Nanobody substitutions against a Bacillales nuclease-like protein

The nanobody covered a patch of strands and loops on the Phage-Barnase-EndoU-ColicinE5/D-RelE like nuclease 3 domain-containing protein from Bacillales. This surface mixes hydrophobic and charged side chains with exposed backbone. All structures and outcomes here were computed from predicted complexes, and none was measured.

Target sequence: MFDKMKRIAVEAVNATNPVNLIYGTVTKAKPIEIEIHSKLKLTEEFLDIAEHLTRHERIVTIEHQESANRELGDKTEIDKLNTTYPSSSYKHNYVKLIFEDGLKKGEKVILVRMQGGHKFLVFDRYREGKKIWSYPQNQ

Starting nanobody: EVQLVESGGGVVQPGGSLRLSCVASRIDYRLPNVAWYRQTPGNQRDWLATILEGFIPKYADSVKGRFTVSRDNAKNTVYLQMNSLRPEDTALYYCRDNNDDYWGQGTLVTVSS

A model of the two together, with the target as the first chain:
Amino acid sequence: MFDKMKRIAVEAVNATNPVNLIYGTVTKAKPIEIEIHSKLKLTEEFLDIAEHLTRHERIVTIEHQESANRELGDKTEIDKLNTTYPSSSYKHNYVKLIFEDGLKKGEKVILVRMQGGHKFLVFDRYREGKKIWSYPQNQ
Amino acid sequence: EVQLVESGGGVVQPGGSLRLSCVASRIDYRLPNVAWYRQTPGNQRDWLATILEGFIPKYADSVKGRFTVSRDNAKNTVYLQMNSLRPEDTALYYCRDNNDDYWGQGTLVTVSS
Repeated sequence: MFDKMKRIAVEAVNATNPVNLIYGTVTKAKPIEIEIHSKLKLTEEFLDIAEHLTRHERIVTIEHQESANRELGDKTEIDKLNTTYPSSSYKHNYVKLIFEDGLKKGEKVILVRMQGGHKFLVFDRYREGKKIWSYPQNQ
Repeated sequence: EVQLVESGGGVVQPGGSLRLSCVASRIDYRLPNVAWYRQTPGNQRDWLATILEGFIPKYADSVKGRFTVSRDNAKNTVYLQMNSLRPEDTALYYCRDNNDDYWGQGTLVTVSS
């Protein structure tokens, strides 16, 4: 009795096409096309793209506290008119950052299948973690 | 390799209707994910409609309410029903298999008085 009712309830929920997360691969950038499991290609009309995966802008303040210590990746490239700021504090208000790159062919993405199952949000890019942590078991 | 074959194009008066058909060159090749496009000389192909098995069909704003895409699984055929045709609908019409990026050769639709 209860097992039969459980199966019926699960089938009823699945028939509503609930929200779920799906991996995909960008197969074409313009117009955007994304292949998901079973080699199904989603074309542009089924996709919404999260803004950070498109060309967009942000207004920021860049602030550096005075320190002799800079780490790899902290460097600021100054053009050849060259003011060097290796150990000085500075603050640059209202700097416009332009993120130029959209999605590219071959990129791995996370999709959100929207409730009802008729639209997908491309939520973010991802990388496979296993490639870094794979230890040879046969050595 | 698979090719798609469109048919049903022709000359029709404004306000008229046509039904286009799309089939695969291989009898055993299913068409679960098909889009219709049209092209006028010197222009890029315009997307019109997409039918994806298990999903609600999608339409370009320019054809919503006039065009309907459908599938007959028994005949393995995708249709584009075009109603209330206008002179600006004159174009070469293509179907595309979105999954494997196969295209047809196109069928010409001319809407003229």

Numbering is sequential along each chain, with no antibody scheme applied. All substitutions were in the binder, and each mutant was made from the working design, the best sequence up to that point.

K58N replaced a CDR2 lysine that lay against target E45 and F46. Set against the working design, the mutant was predicted to bind far worse. It had no reliable placement on the target. Asparagine probably lacked both the reach to cover F46 and a charge to complement E45.

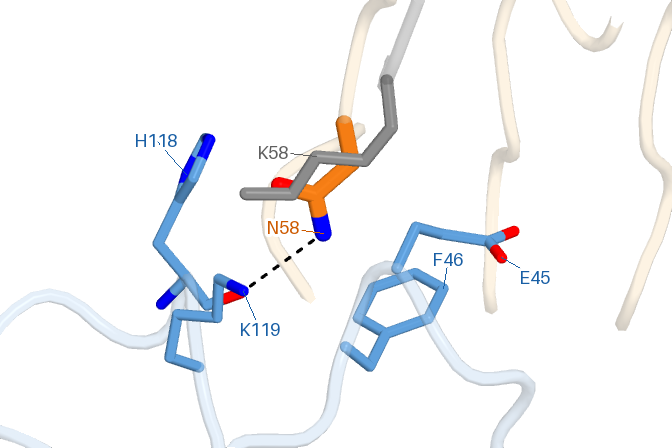
K58N near target E45, F46, H118 and K119, with the old side chain gray, the new one orange and target residues blue. In every panel, a dashed line is a polar contact in that particular model; the text follows the consensus of the predictions, so the two can differ.

R96Y changed a CDR3 arginine that formed a salt bridge with target E33 and sat near the like charge of target K28. The bottom line was much poorer predicted binding. No dependable complex emerged, suggesting that relief from K28 could not make up for losing the salt bridge.

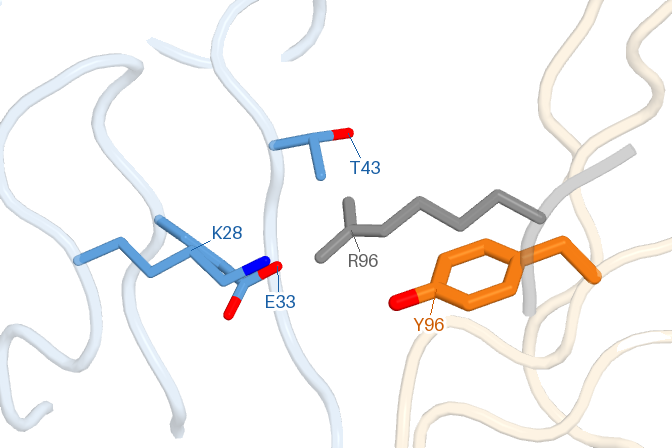
R96Y with target K28, E33 and T43.

L52F enlarged a CDR2 leucine resting on target L40 and F46. The prediction showed neither gain nor loss, so leucine stayed. The ring kept those partners and reached target L42, while binder N99 touched target K39 and binder D100 formed a salt bridge to it. The contacts did not explain why these additions brought no benefit.

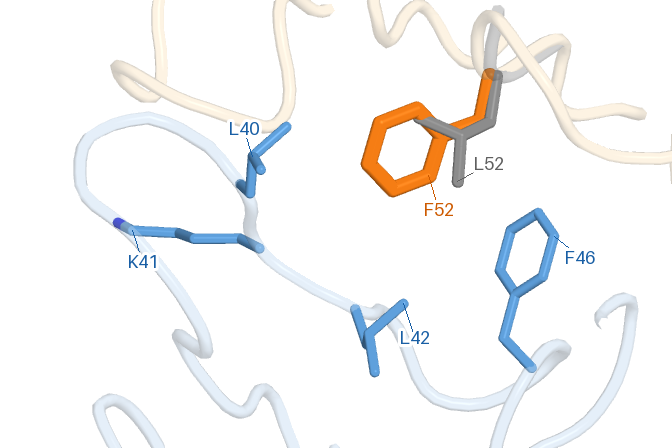
L52F with target L40, K41, L42 and F46.

T50M replaced a CDR2 threonine that hydrogen-bonded to target E45 and pressed against both E45 and F46. Under T50M, modelled binding was far worse. The complex was too uncertain to read, but methionine has no hydroxyl for the glutamate and may have been too long for the space.

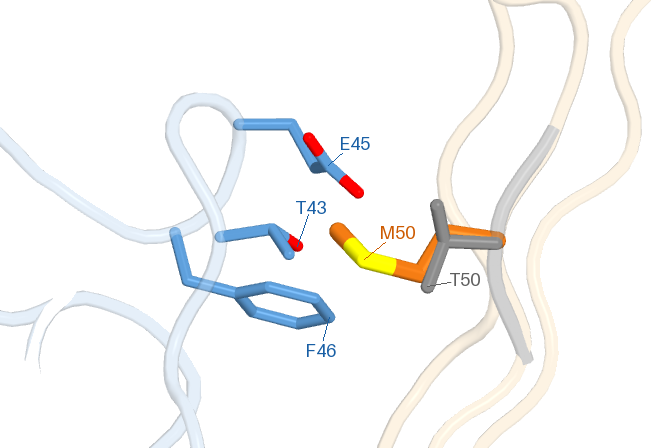
T50M laid onto the earlier design's pose, with target T43, E45 and F46.

N33F altered a CDR1 asparagine that hydrogen-bonded to the backbone of target K41. This binder was predicted to be much weaker than the working design. It found no convincing position, plausibly because a bulky ring unable to make that bond now faced a polar backbone.

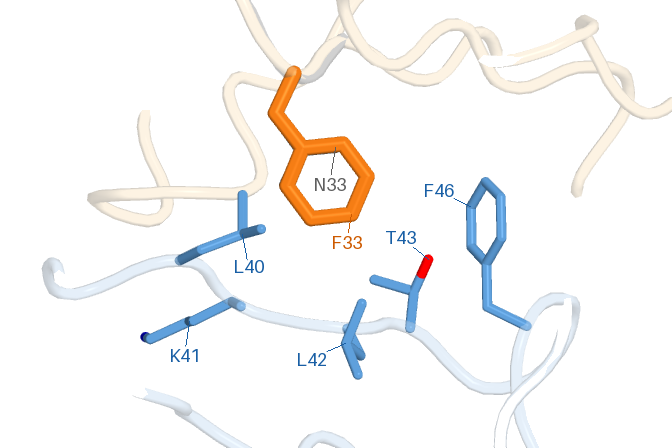
N33F laid onto the earlier design's pose, with target L40, K41, L42, T43 and F46.

N99V changed a CDR3 asparagine that touched target L40 and hydrogen-bonded to the target K41 backbone. The mutant roughly matched the working design in predicted binding and was not kept. Valine contacted target K39 and L40 and bonded to K41 through its own backbone. Binder N98 gained hydrogen bonds to the K41 backbone but left target T43, and binder N33 lost its bond to K41. These exchanges apparently cancelled out.

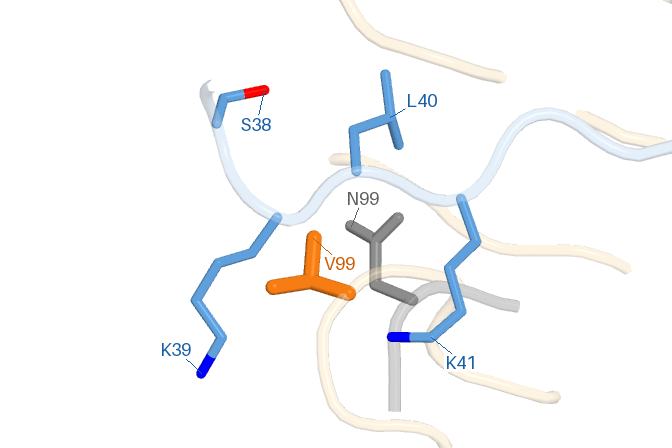
N99V with target S38, K39, L40 and K41.

N98G removed a CDR3 side chain that leaned on target T43. Compared with the working design, its computed binding was inferior. Glycine only grazed target E33 and K41, and binder K58 shifted from target E45 toward K119. Losing the T43 contact, perhaps along with a looser loop, could account for the decline.

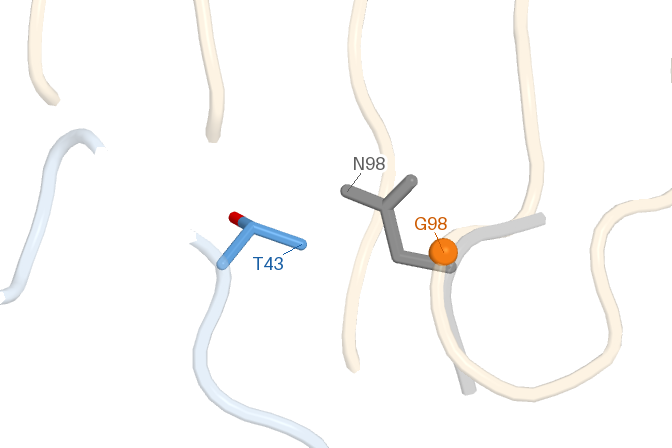
N98G with target T43.

T50H put a ring in place of the threonine that bonded to target E45 and touched F46. The upshot was far poorer predicted binding, with no trustworthy arrangement of the chains. Histidine can donate a hydrogen bond, so this result, together with T50M, suggested that small size mattered here.

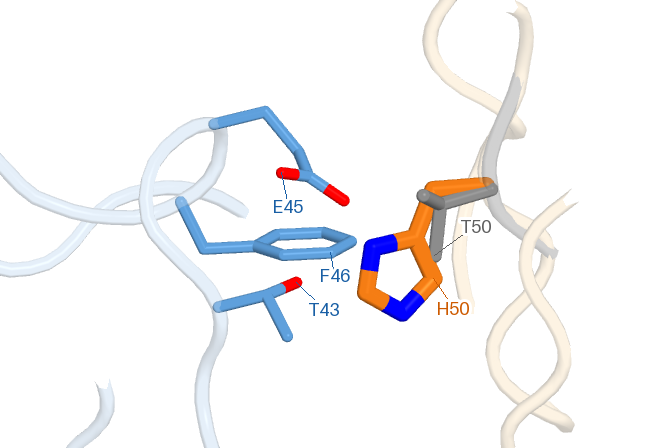
T50H laid onto the earlier design's pose, with target T43, E45 and F46.

F55Q replaced a CDR2 phenylalanine lying against target G117, H118 and F120. The mutant was dropped, as it was expected to bind much worse. It could not be placed with confidence. A polar amide was probably a poor cover for the F120 ring and the neighboring loop.

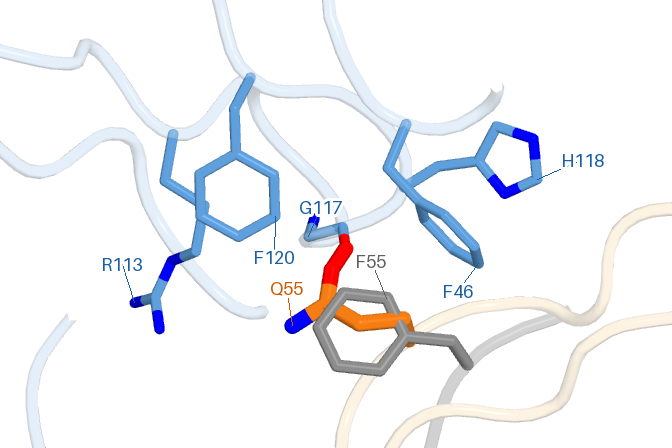
F55Q with target F46, R113, G117, H118 and F120.

N98A shortened the asparagine on target T43 to a methyl group. With this substitution, predicted binding was far worse, and no clear binding mode appeared. Both truncations pointed to a need for the asparagine side chain, although the contacts did not explain why alanine fared worse than glycine.

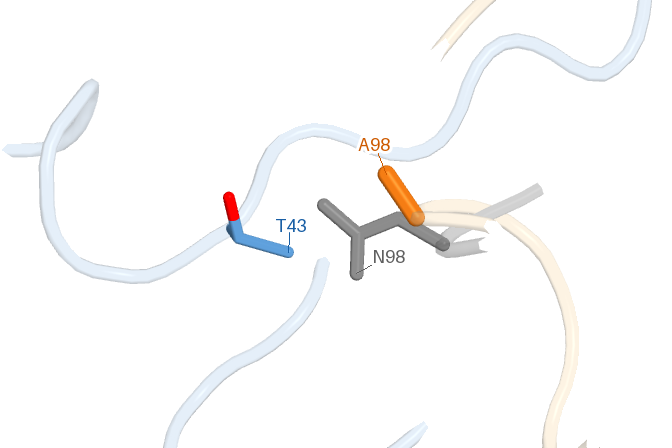
N98A laid onto the earlier design's pose, with target T43.

P32R replaced a CDR1 proline that had no consistent contact with the target. The resulting binder was predicted to be stronger and became the working design. Arginine hydrogen-bonded to the side chain and backbone of target S38 and lay along target L40. Binder L52 also reached target L42, although binder D101 came near the like charge of target E33. The long side chain likely helped by extending the interface from an idle position.

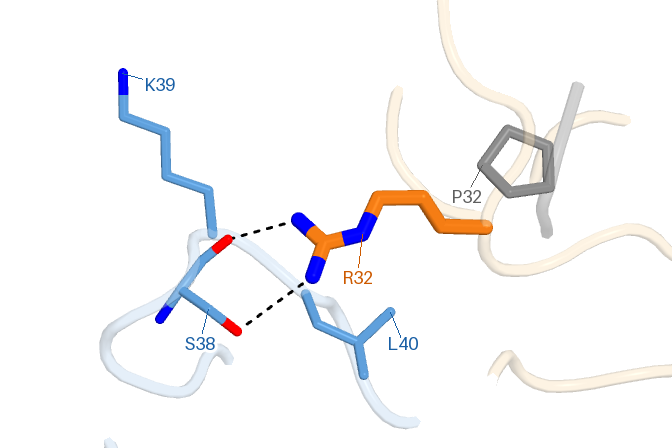
P32R with target S38, K39 and L40.

F55M changed the phenylalanine that, with R32 in place, touched target F46, R113, G117 and F120. This mutant outperformed the working design in predicted binding and took its place, carrying P32R+F55M. Methionine kept those partners and added target H118 and K119. A flexible nonpolar chain may have followed the loop better than a rigid ring, while preserving the hydrophobic character that glutamine lacked.

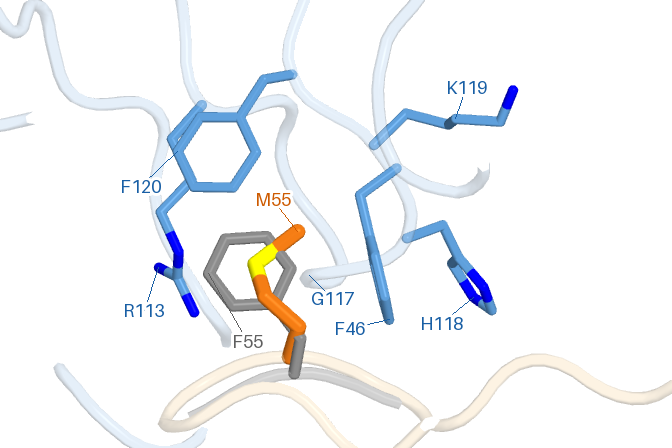
F55M with target F46, R113, G117, H118, K119 and F120.

L52R introduced a charge at the leucine now nestled among target L40, L42 and F46. Against the working design, its modelled binding was far inferior. No credible complex formed, probably because burying arginine among hydrophobic side chains is costly.

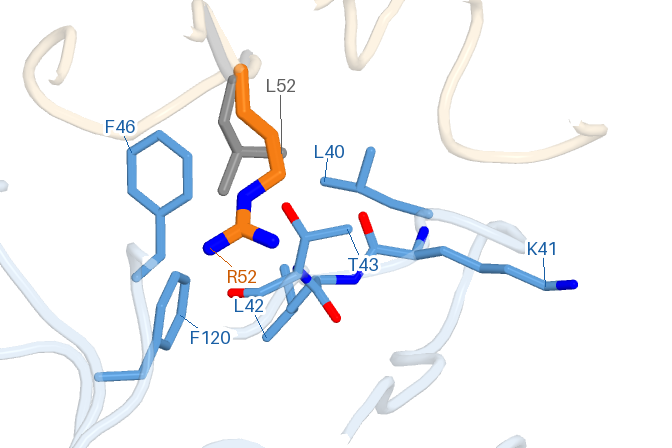
L52R laid onto the earlier design's pose, with target L40, K41, L42, T43, F46 and F120.

E53K reversed the charge of a CDR2 glutamate that only brushed target L40. The net result was much poorer predicted binding, with the binder's position left uncertain. So slight a contact did not explain this. One possibility is that the target's nearby lysines and arginine disfavored a positive charge there.

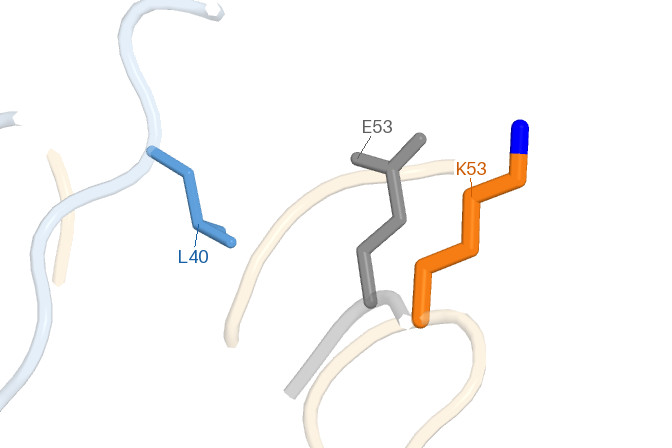
E53K with target L40.

L52F was tried again, now alongside P32R+F55M, at the leucine touching target L40, L42 and F46. It was predicted to bind worse and was discarded. The ring kept those contacts and added target F120, and binder N99 picked up target L40. The contacts gave no clear cause, though the ring may have crowded M55, which also lay on F46 and F120.

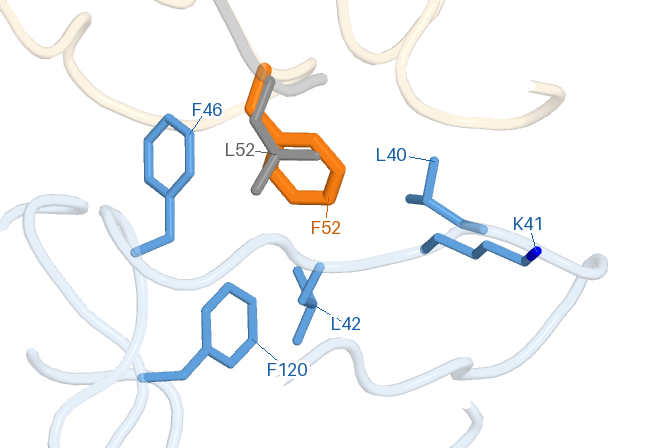
L52F with target L40, K41, L42, F46 and F120.

N99R replaced an asparagine that by now hydrogen-bonded to the backbones of target K39 and K41, touched K41 and also bonded to it through its own backbone. Under N99R, computed binding was far worse. Arginine rested on K39 and kept only the bond from its own backbone to K41. Binder R32 lost target L40 and the S38 backbone, and binder N33 lost a hydrogen bond to target T43. Since valine had been tolerated earlier, bulk and positive charge beside the lysines were the likelier causes.

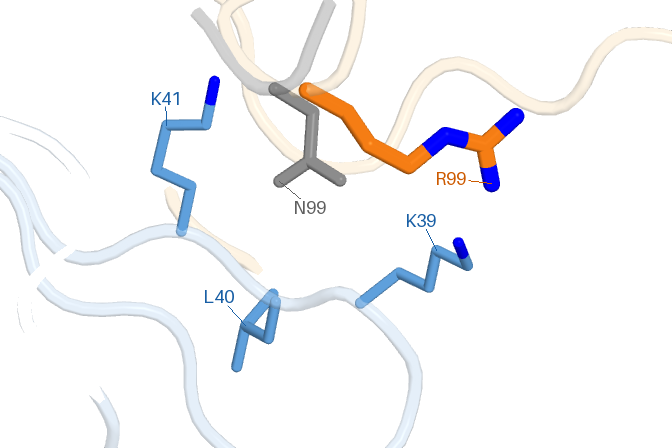
N99R with target K39, L40 and K41.

L52G stripped away the side chain that contacted target L40, L42 and F46. This binder was predicted to be far weaker than the working design and had no well-defined position on the target. Glycine presumably left a cavity over the hydrophobic patch.

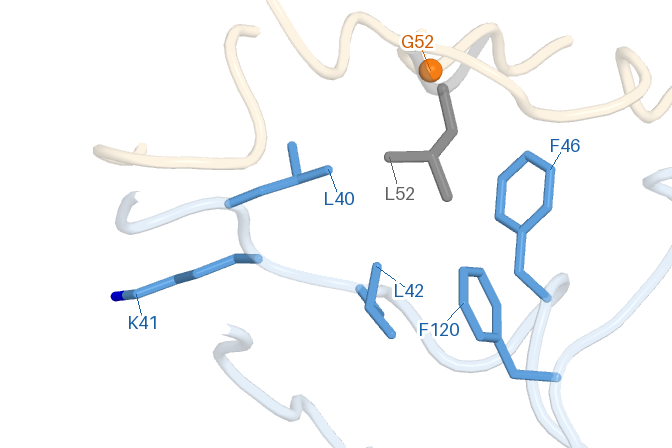
L52G laid onto the earlier design's pose, with target L40, K41, L42, F46 and F120.

R32Y exchanged the arginine that hydrogen-bonded to target S38 and lay along L40. The mutant fell short of the working design in predicted binding. Tyrosine touched target K39 instead, and binder K58 gained a contact with target H118. Bulk alone seemed unable to replace arginine's reach and its bonds to S38.

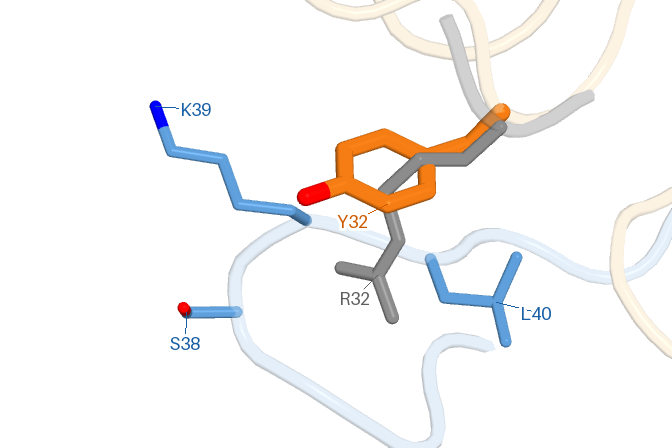
R32Y with target S38, K39 and L40.

The best design overall was P32R+F55M. It was predicted to bind far better than the starting nanobody, with moderate confidence in the modelled interface.

Final sequence: EVQLVESGGGVVQPGGSLRLSCVASRIDYRLRNVAWYRQTPGNQRDWLATILEGMIPKYADSVKGRFTVSRDNAKNTVYLQMNSLRPEDTALYYCRDNNDDYWGQGTLVTVSS

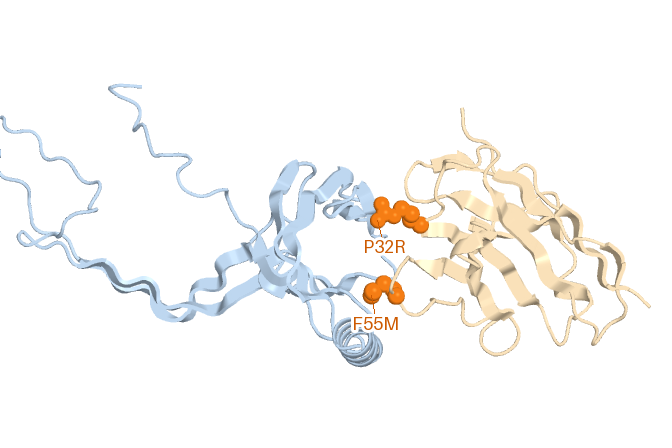
The whole final complex, with the target pale blue, the binder pale orange and the side chains that differ from the start as orange spheres.

Against this target, the predictions favored nonpolar cover for the hydrophobic patch of L40, L42, F46 and F120. Leucine suited binder position 52, where charge or truncation was very costly and a ring gave no benefit. Methionine at binder position 55 spread across target F46, R113 and the G117 to F120 stretch, where polar glutamine fared badly.

Along target S38 to T43, the predictions favored hydrogen bonding and close fit, with arginine at binder position 32 and asparagines at 33, 98 and 99, though valine was an even trade at 99 in the starting design. Target E45 and F46 were best served by a small threonine at binder position 50 and a long lysine at 58. Binder R96 and E53 were also worth retaining, although the R96 salt bridge was absent from the final model and the role of E53 stayed unclear. The predictions argued against bulky side chains at binder positions 33 and 50, shortening at 58 or 98, and positive charge at 52, 53 or 99.